# Mutations in an antibody Fv modelled against the RRM domain of hnRNP L-like

The binder covers a largely hydrophobic patch of helix and adjoining loops on an RRM domain of human heterogeneous nuclear ribonucleoprotein L-like. All structures are models, and all binding effects are predicted from them rather than measured.

Target sequence: NKVLLLSIQNPLYPITVDVLYTVCNPVGKVQRIVIFKRNGIQAMVEFESVLCAQKAKAALNGADIYAGCCTLKIEYARP

Starting design: VH: EVQLVQSGAEVKKPGSSVKVSCKASGGTYISSGASWVRQAPGQGLEWMGGILLLIDIPNYAQKFQGRVTITADESTSTAYMELSSLRSEDTAVYYCARYRLGYSGLDIWGQGTLVTVSS VL: NFMLTQPHSVSESPGKTVTISCTRSSGSIGSNSVYWYQQRPGSAPTTVIYRNTNRPSGVPDRFSGSIDSSSNSASLTISGLKTEDEADYYCQSYPDSGVYMVFGGGTKLTVL

Numbering is sequential along each chain. Binder residues carry H: (heavy) or L: (light), and target residues have no prefix. Each variant is made from the running best, initially the starting design, and compared with it.

## Variant 1: H:Ser31 to Gly, H:Ile55 to Thr, H:Tyr99 to Arg

H:Ser31 rests on Thr22, H:Ile55 meets Tyr13 and Tyr66, and H:Tyr99 lies against Ala67, hydrogen-bonding to its backbone. These mutations probably leave the binder holding the target far less tightly, by prediction. No reliable pose emerges, perhaps because nonpolar surface is lost at several points.

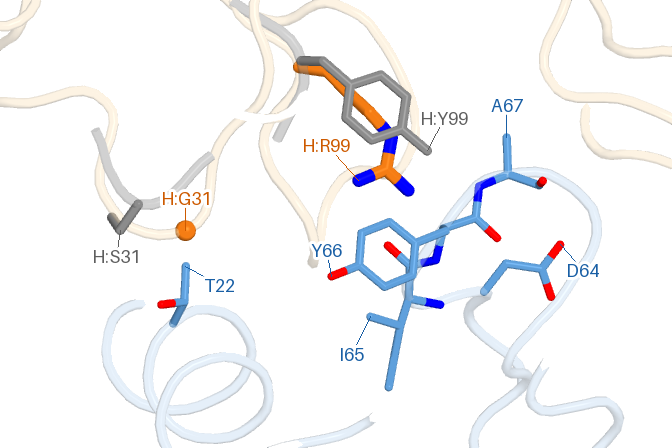
H:Tyr99 to Arg and H:Ser31 to Gly, overlaid near Thr22 and Ala67, with old side chains gray, new ones orange and target residues blue. Throughout, dashed lines are the polar contacts of just the one model drawn; a bond that most other predictions lack is treated as absent in the text.

## Variant 2: H:Gly105 to Asp

H:Gly105, in CDR-H3, has no stable target contact. In the aspartate variant, predicted binding is stronger, and it becomes the running best.

H:Asp105 also lacks a stable contact, suggesting an indirect effect on loop shape. H:Leu54 gains Asp18 and H:Ile55 gains Pro14, while H:Ser104 leaves Asp64 and H:Tyr99 keeps only its hydrogen bond.

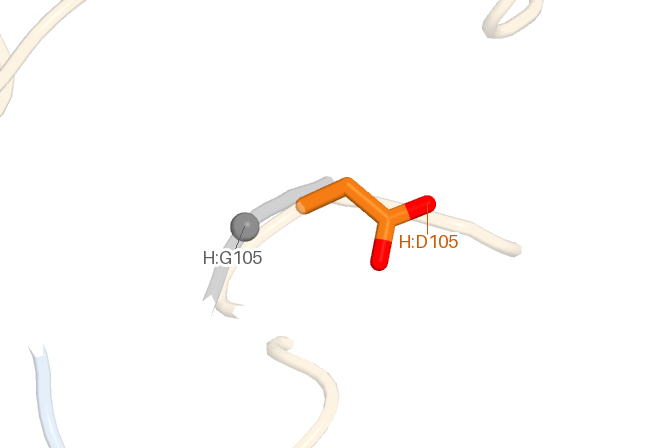
H:Gly105 to Asp, with no target residue near enough to draw.

## Variant 3: H:Ser32 to Pro, H:Tyr99 to Glu, L:Val34 to Ile

H:Ser32 grazes Thr22, H:Tyr99 bonds to the Ala67 backbone, and L:Val34 has no lasting contact. The combination seems to diminish predicted affinity. H:Pro32 settles against Ile65 and Tyr66, but H:Glu99 loses the hydrogen bond and H:Leu101 leaves Val23, which may outweigh the gains.

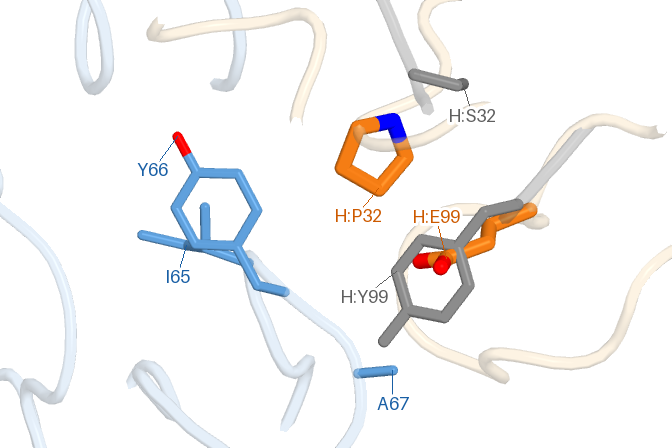
H:Tyr99 to Glu and H:Ser32 to Pro, overlaid near Ile65, Tyr66 and Ala67.

## Variant 4: H:Ser31 to Thr, H:Leu54 to Ile, H:Leu101 to Asp

The H:Ser31 backbone bonds to Thr22. H:Leu54 covers Asp18, Val19 and Thr22, and H:Leu101 covers Thr22, Val23 and Tyr66. Evaluated for binding, the set receives a strongly unfavorable prediction. Its placement is uncertain; burying aspartate against nonpolar residues is one plausible cost.

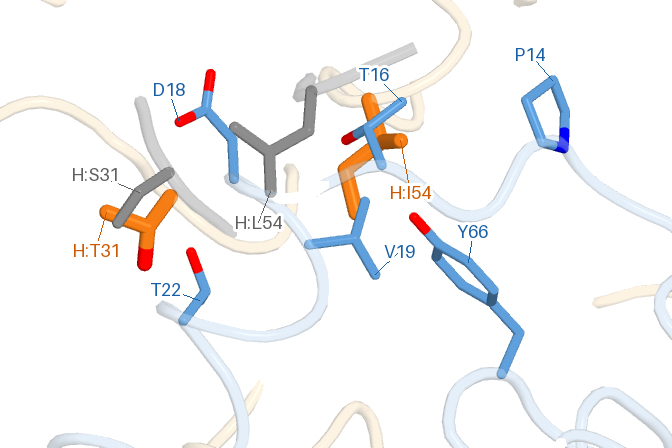
H:Leu54 to Ile and H:Ser31 to Thr, overlaid near Asp18, Val19 and Thr22.

## Variant 5: H:Tyr99 to Leu

H:Tyr99, in CDR-H3, hydrogen-bonds to the Ala67 backbone. The predicted effect of leucine is detrimental. H:Leu99 makes no stable contact, and H:Leu101 loses Val23. Shorter and without a hydroxyl, leucine presumably cannot anchor the target loop as tyrosine does.

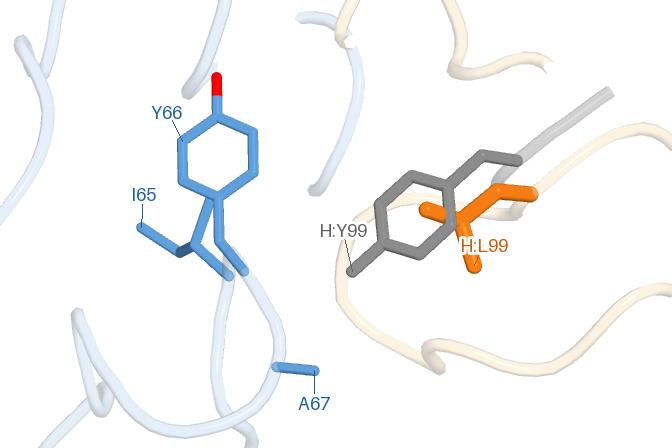
H:Tyr99 to Leu beside Ile65, Tyr66 and Ala67.

## Variant 6: H:Ala34 to Ile, H:Tyr103 to Lys, H:Ser104 to Asp

H:Ala34 has no stable contact, H:Tyr103 brushes Val27 and Asp64, and H:Ser104 bonds to the Ala67 backbone. Carrying these mutations, the binder forms a stronger predicted interaction, and all three are kept.

H:Asp104 retains the bond and adds packing against Ala67, despite the like charge of nearby Asp64. H:Ile34 and H:Lys103 make no lasting contact. Elsewhere, H:Asn59 bonds to Tyr13, L:Arg51 meets Ala63 and L:Val99 meets Tyr66, suggesting better overall seating that cannot be credited to one mutation.

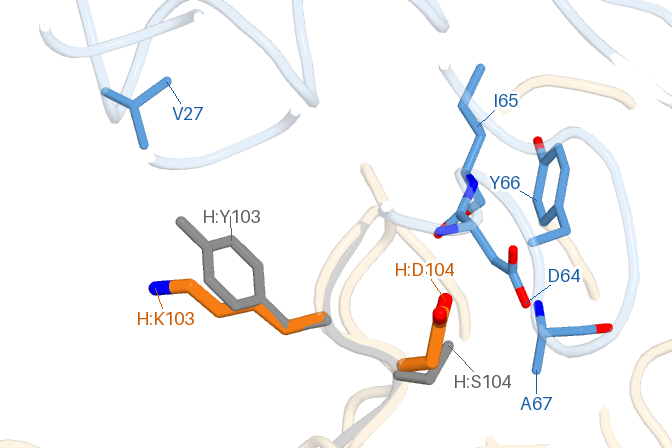
H:Ser104 to Asp and H:Tyr103 to Lys beside Val27, Asp64 and Ala67.

## Variant 7: H:Tyr99 to Gly, H:Asp104 to Thr, L:Asp96 to Ser

H:Tyr99 and H:Asp104 both bond to the Ala67 backbone, while L:Asp96 skims Leu12 and Gly68. The mutations are expected to leave the binder attached much less tightly. H:Thr104 lies against Asp64, Tyr66 and Ala67, L:Ser96 brushes Asn10 and Gly68, and H:Gly99 disengages. The added packing apparently cannot replace the hydrogen bonds.

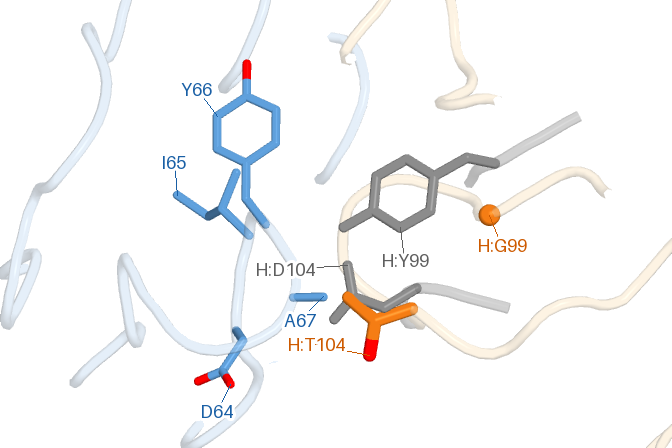
H:Asp104 to Thr and H:Tyr99 to Gly beside Asp64, Tyr66 and Ala67.

## Variant 8: H:Ser31 to Leu, H:Tyr99 to Met, H:Leu101 to Val

H:Ser31 grazes Thr22, H:Tyr99 bonds to Ala67, and H:Leu101 sits among Val19, Val23 and Tyr66. In this variant, computed binding is far weaker than in the running best. The pose is unresolved, but methionine's lack of a hydroxyl and valine's shorter reach could both contribute.

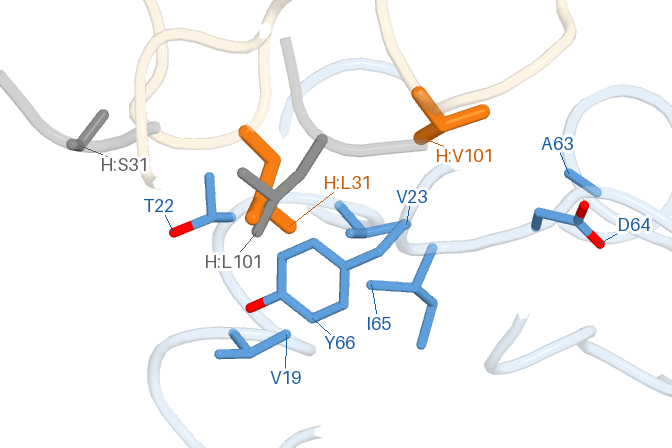
H:Leu101 to Val and H:Ser31 to Leu with Val19, Thr22, Val23 and Tyr66.

## Variant 9: L:Asp96 to Glu, L:Ser97 to Arg, L:Tyr100 to His

These CDR-L3 residues make glancing contacts: L:Asp96 with Leu12 and Gly68, L:Ser97 with Leu12, and L:Tyr100 with Tyr13. The mutations appear to lower modelled affinity. Only L:Glu96 still brushes the target, at Gly68. H:Asn59 loses Tyr13 and L:Val99 loses Tyr66, so the original loop may support neighboring contacts.

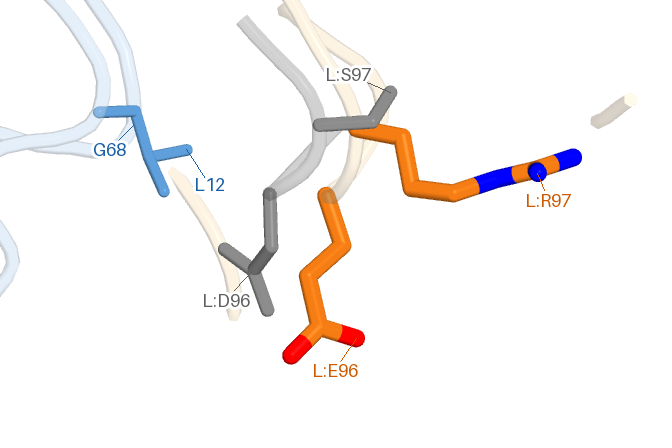
L:Asp96 to Glu and L:Ser97 to Arg near Leu12 and Gly68.

## Variant 10: H:Ile57 to Leu, H:Gly102 to Arg, L:Asn32 to Thr

H:Ile57 rests on Tyr13, H:Gly102 shares a backbone hydrogen bond with Ile65, and L:Asn32 skims Gly68. The set is evaluated for binding, and the computed call is strongly unfavorable. No dependable pose results, so contacts cannot explain the loss.

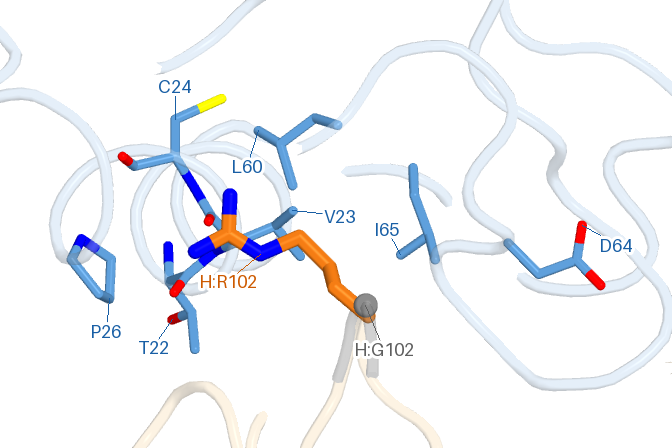
H:Gly102 to Arg, overlaid near Val23, Leu60 and Ile65.

## Variant 11: L:Ser33 to Lys

L:Ser33, in CDR-L1, has no persistent contact. The modelled effect of lysine on binding is detrimental. L:Lys33 only grazes Gly62 and Asp64, and L:Arg51 loses Ala63. In this pose, lysine may disturb its neighbor without pairing its own charge.

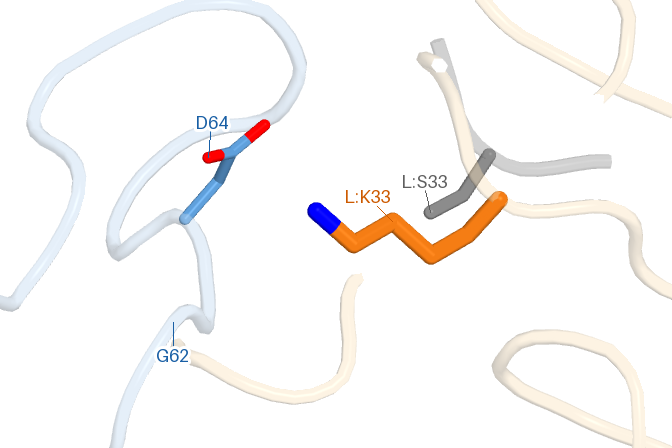
L:Ser33 to Lys near Gly62 and Asp64.

## Variant 12: H:Ile30 to Phe, H:Asp107 to Trp, L:Ser33 to Lys

None of the original residues, in CDR-H1, CDR-H3 and CDR-L1 respectively, contacts the target steadily. Carrying the mutations, the binder forms a far stronger predicted interaction and becomes the running best.

The pose shifts. H:Phe30 covers Thr22 and Val23, and H:Trp107 meets Ala67. L:Lys33 lies along Asp64, forms a salt bridge with it and bonds to the Gly62 backbone. H:Ser32 gains a bond to the Ile65 backbone and packing against Tyr66. H:Leu54 trades Asp18 and Thr22 for Tyr66, and H:Ile55 leaves Pro14. Since lysine alone is unfavorable, one or both aromatic residues probably enable a pose in which its charge finds a partner.

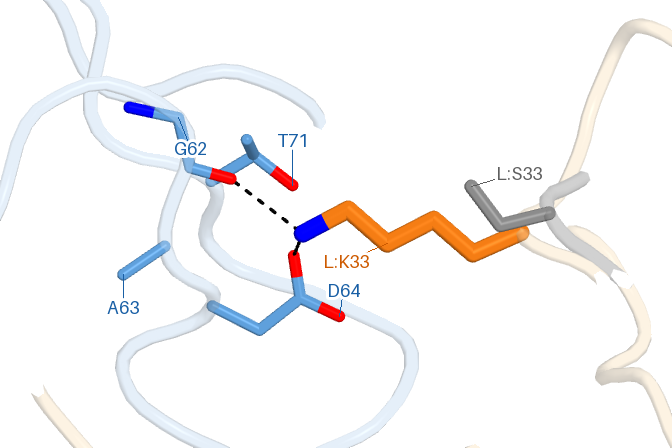
L:Ser33 to Lys, overlaid near Gly62, Ala63, Asp64 and Thr71.

## Variant 13: H:Gly102 to Tyr

H:Gly102 now lightly touches Ala59 and Leu60. Tyrosine probably leaves predicted binding about as tight, and it is not kept. H:Tyr102 bonds to the Val23 backbone and fits against Val23, Pro26, Val27 and Leu60, while H:Lys103 gains a backbone bond with Ala59. These added contacts do not explain the neutral result.

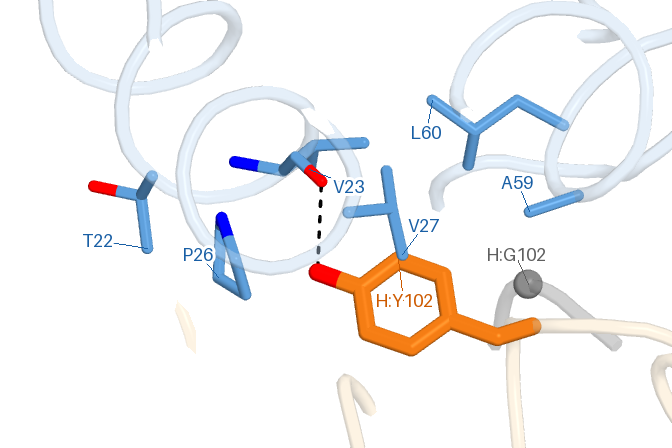
H:Gly102 to Tyr among Val23, Pro26, Val27 and Leu60.

## Variant 14: H:Phe30 to Tyr, H:Tyr99 to Phe, L:Asp96 to Ser

H:Phe30 covers Thr22 and Val23. H:Tyr99 now bonds to the Asp64 backbone and lies against Asp64 and Ala67, and the L:Asp96 backbone bonds to Asn10. In this variant, predicted binding is weaker than in the running best.

L:Ser96 preserves its bond, H:Tyr30 moves to Pro26, and H:Phe99 keeps the packing without the hydrogen bond. Either the added hydroxyl or the removed one could be responsible.

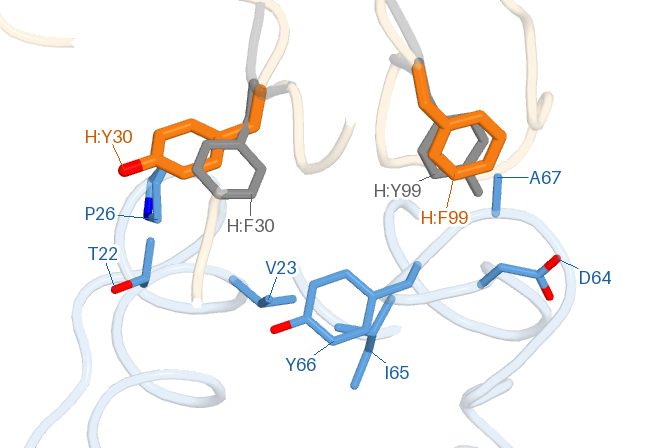
H:Tyr99 to Phe and H:Phe30 to Tyr with Val23, Pro26, Asp64 and Ala67.

## Variant 15: H:Leu54 to Arg, H:Tyr99 to Phe, H:Gly102 to Tyr

H:Leu54 contacts Val19 and Tyr66, H:Tyr99 bonds to the Asp64 backbone, and H:Gly102 skims Ala59 and Leu60. Together the mutations seem to reduce computed affinity.

H:Arg54 forms a salt bridge with Asp18 and meets Thr22, and H:Tyr102 again bonds to Val23. As H:Tyr102 alone is neutral, likelier costs are the hydrogen bond missing from H:Phe99 and the lost leucine packing.

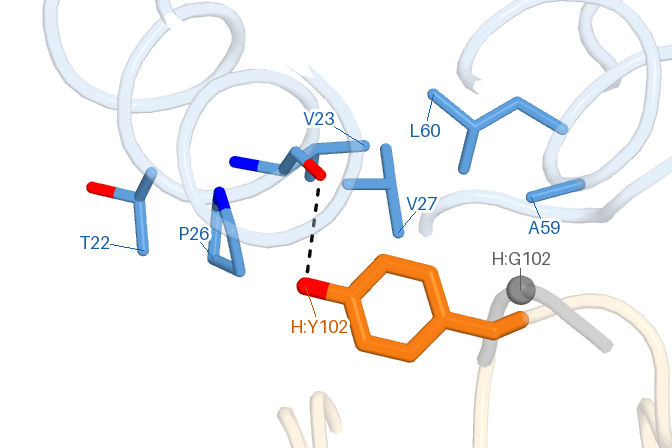
H:Gly102 to Tyr beside Val23, Pro26, Ala59 and Leu60.

## Variant 16: H:Lys103 to Leu

H:Lys103, in CDR-H3, just reaches Ala59. Evaluated for binding, leucine is predicted to be neutral and is not retained. H:Leu103 rests against Ala59 and shares a backbone hydrogen bond with it, but this contact apparently adds little.

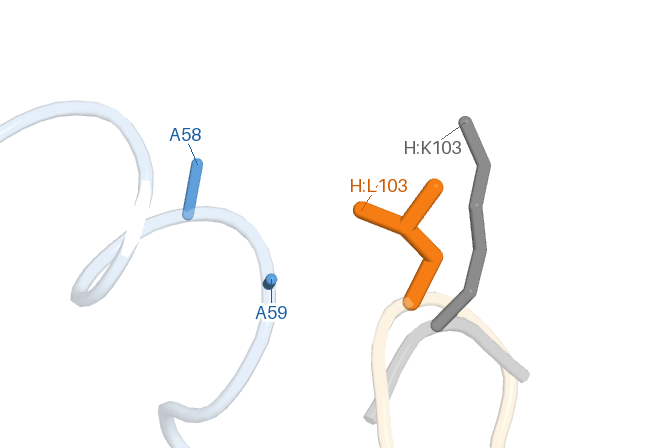
H:Lys103 to Leu near Ala58 and Ala59.

## Variant 17: H:Leu54 to Val

H:Leu54, in CDR-H2, lies against Val19 and Tyr66. The predicted effect of valine is neutral, and leucine stays. H:Val54 contacts Thr22 instead, suggesting that a smaller aliphatic side chain can find comparable packing nearby.

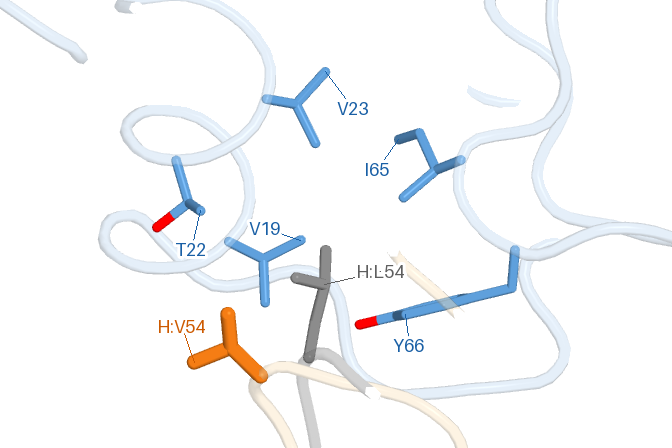
H:Leu54 to Val near Val19, Thr22 and Tyr66.

## The resulting design and the target's preferences

The overall best is variant 12, with a confidently modelled interface and far better predicted binding than the start. It carries H:Ile30 to Phe, H:Ala34 to Ile, H:Tyr103 to Lys, H:Ser104 to Asp, H:Gly105 to Asp, H:Asp107 to Trp and L:Ser33 to Lys.

Final design: VH: EVQLVQSGAEVKKPGSSVKVSCKASGGTYFSSGISWVRQAPGQGLEWMGGILLLIDIPNYAQKFQGRVTITADESTSTAYMELSSLRSEDTAVYYCARYRLGKDDLWIWGQGTLVTVSS VL: NFMLTQPHSVSESPGKTVTISCTRSSGSIGSNKVYWYQQRPGSAPTTVIYRNTNRPSGVPDRFSGSIDSSSNSASLTISGLKTEDEADYYCQSYPDSGVYMVFGGGTKLTVL

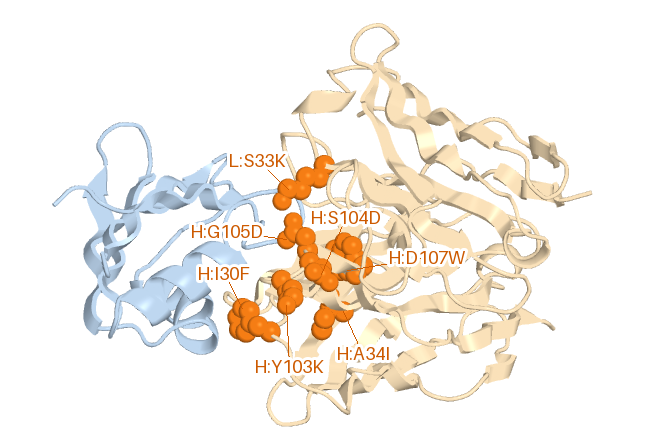
The final complex, with the target pale blue, the binder pale orange and side chains that differ from the start as orange spheres.

The predictions favor nonpolar coverage of the target helix and neighboring tyrosines. H:Phe30 and H:Leu101 meet Val23, while the aliphatic H:Leu52, H:Leu54, H:Ile55 and H:Ile57 together cover Tyr13, Val19 and Tyr66. The aromatic H:Trp107 and L:Tyr94 lie against Ala67.

They also favor hydrogen bonds to the backbone of the loop from Gly62 to Ala67, supplied by H:Ser32, H:Tyr99 and L:Lys33. Every variant replacing H:Tyr99 fares worse, although only leucine is tested alone. L:Lys33 pairs with Asp64, but is favored only in the variant that also brings H:Phe30 and H:Trp107.

The predictions therefore argue against removing H:Tyr99 or adding L:Lys33 by itself and, less certainly, against charging or shortening H:Leu101. Extra contacts around Pro26, Val27, Ala59 and Leu60 bring no predicted gain, so the favored binder concentrates on the central hydrophobic patch and the loop backbone beside it.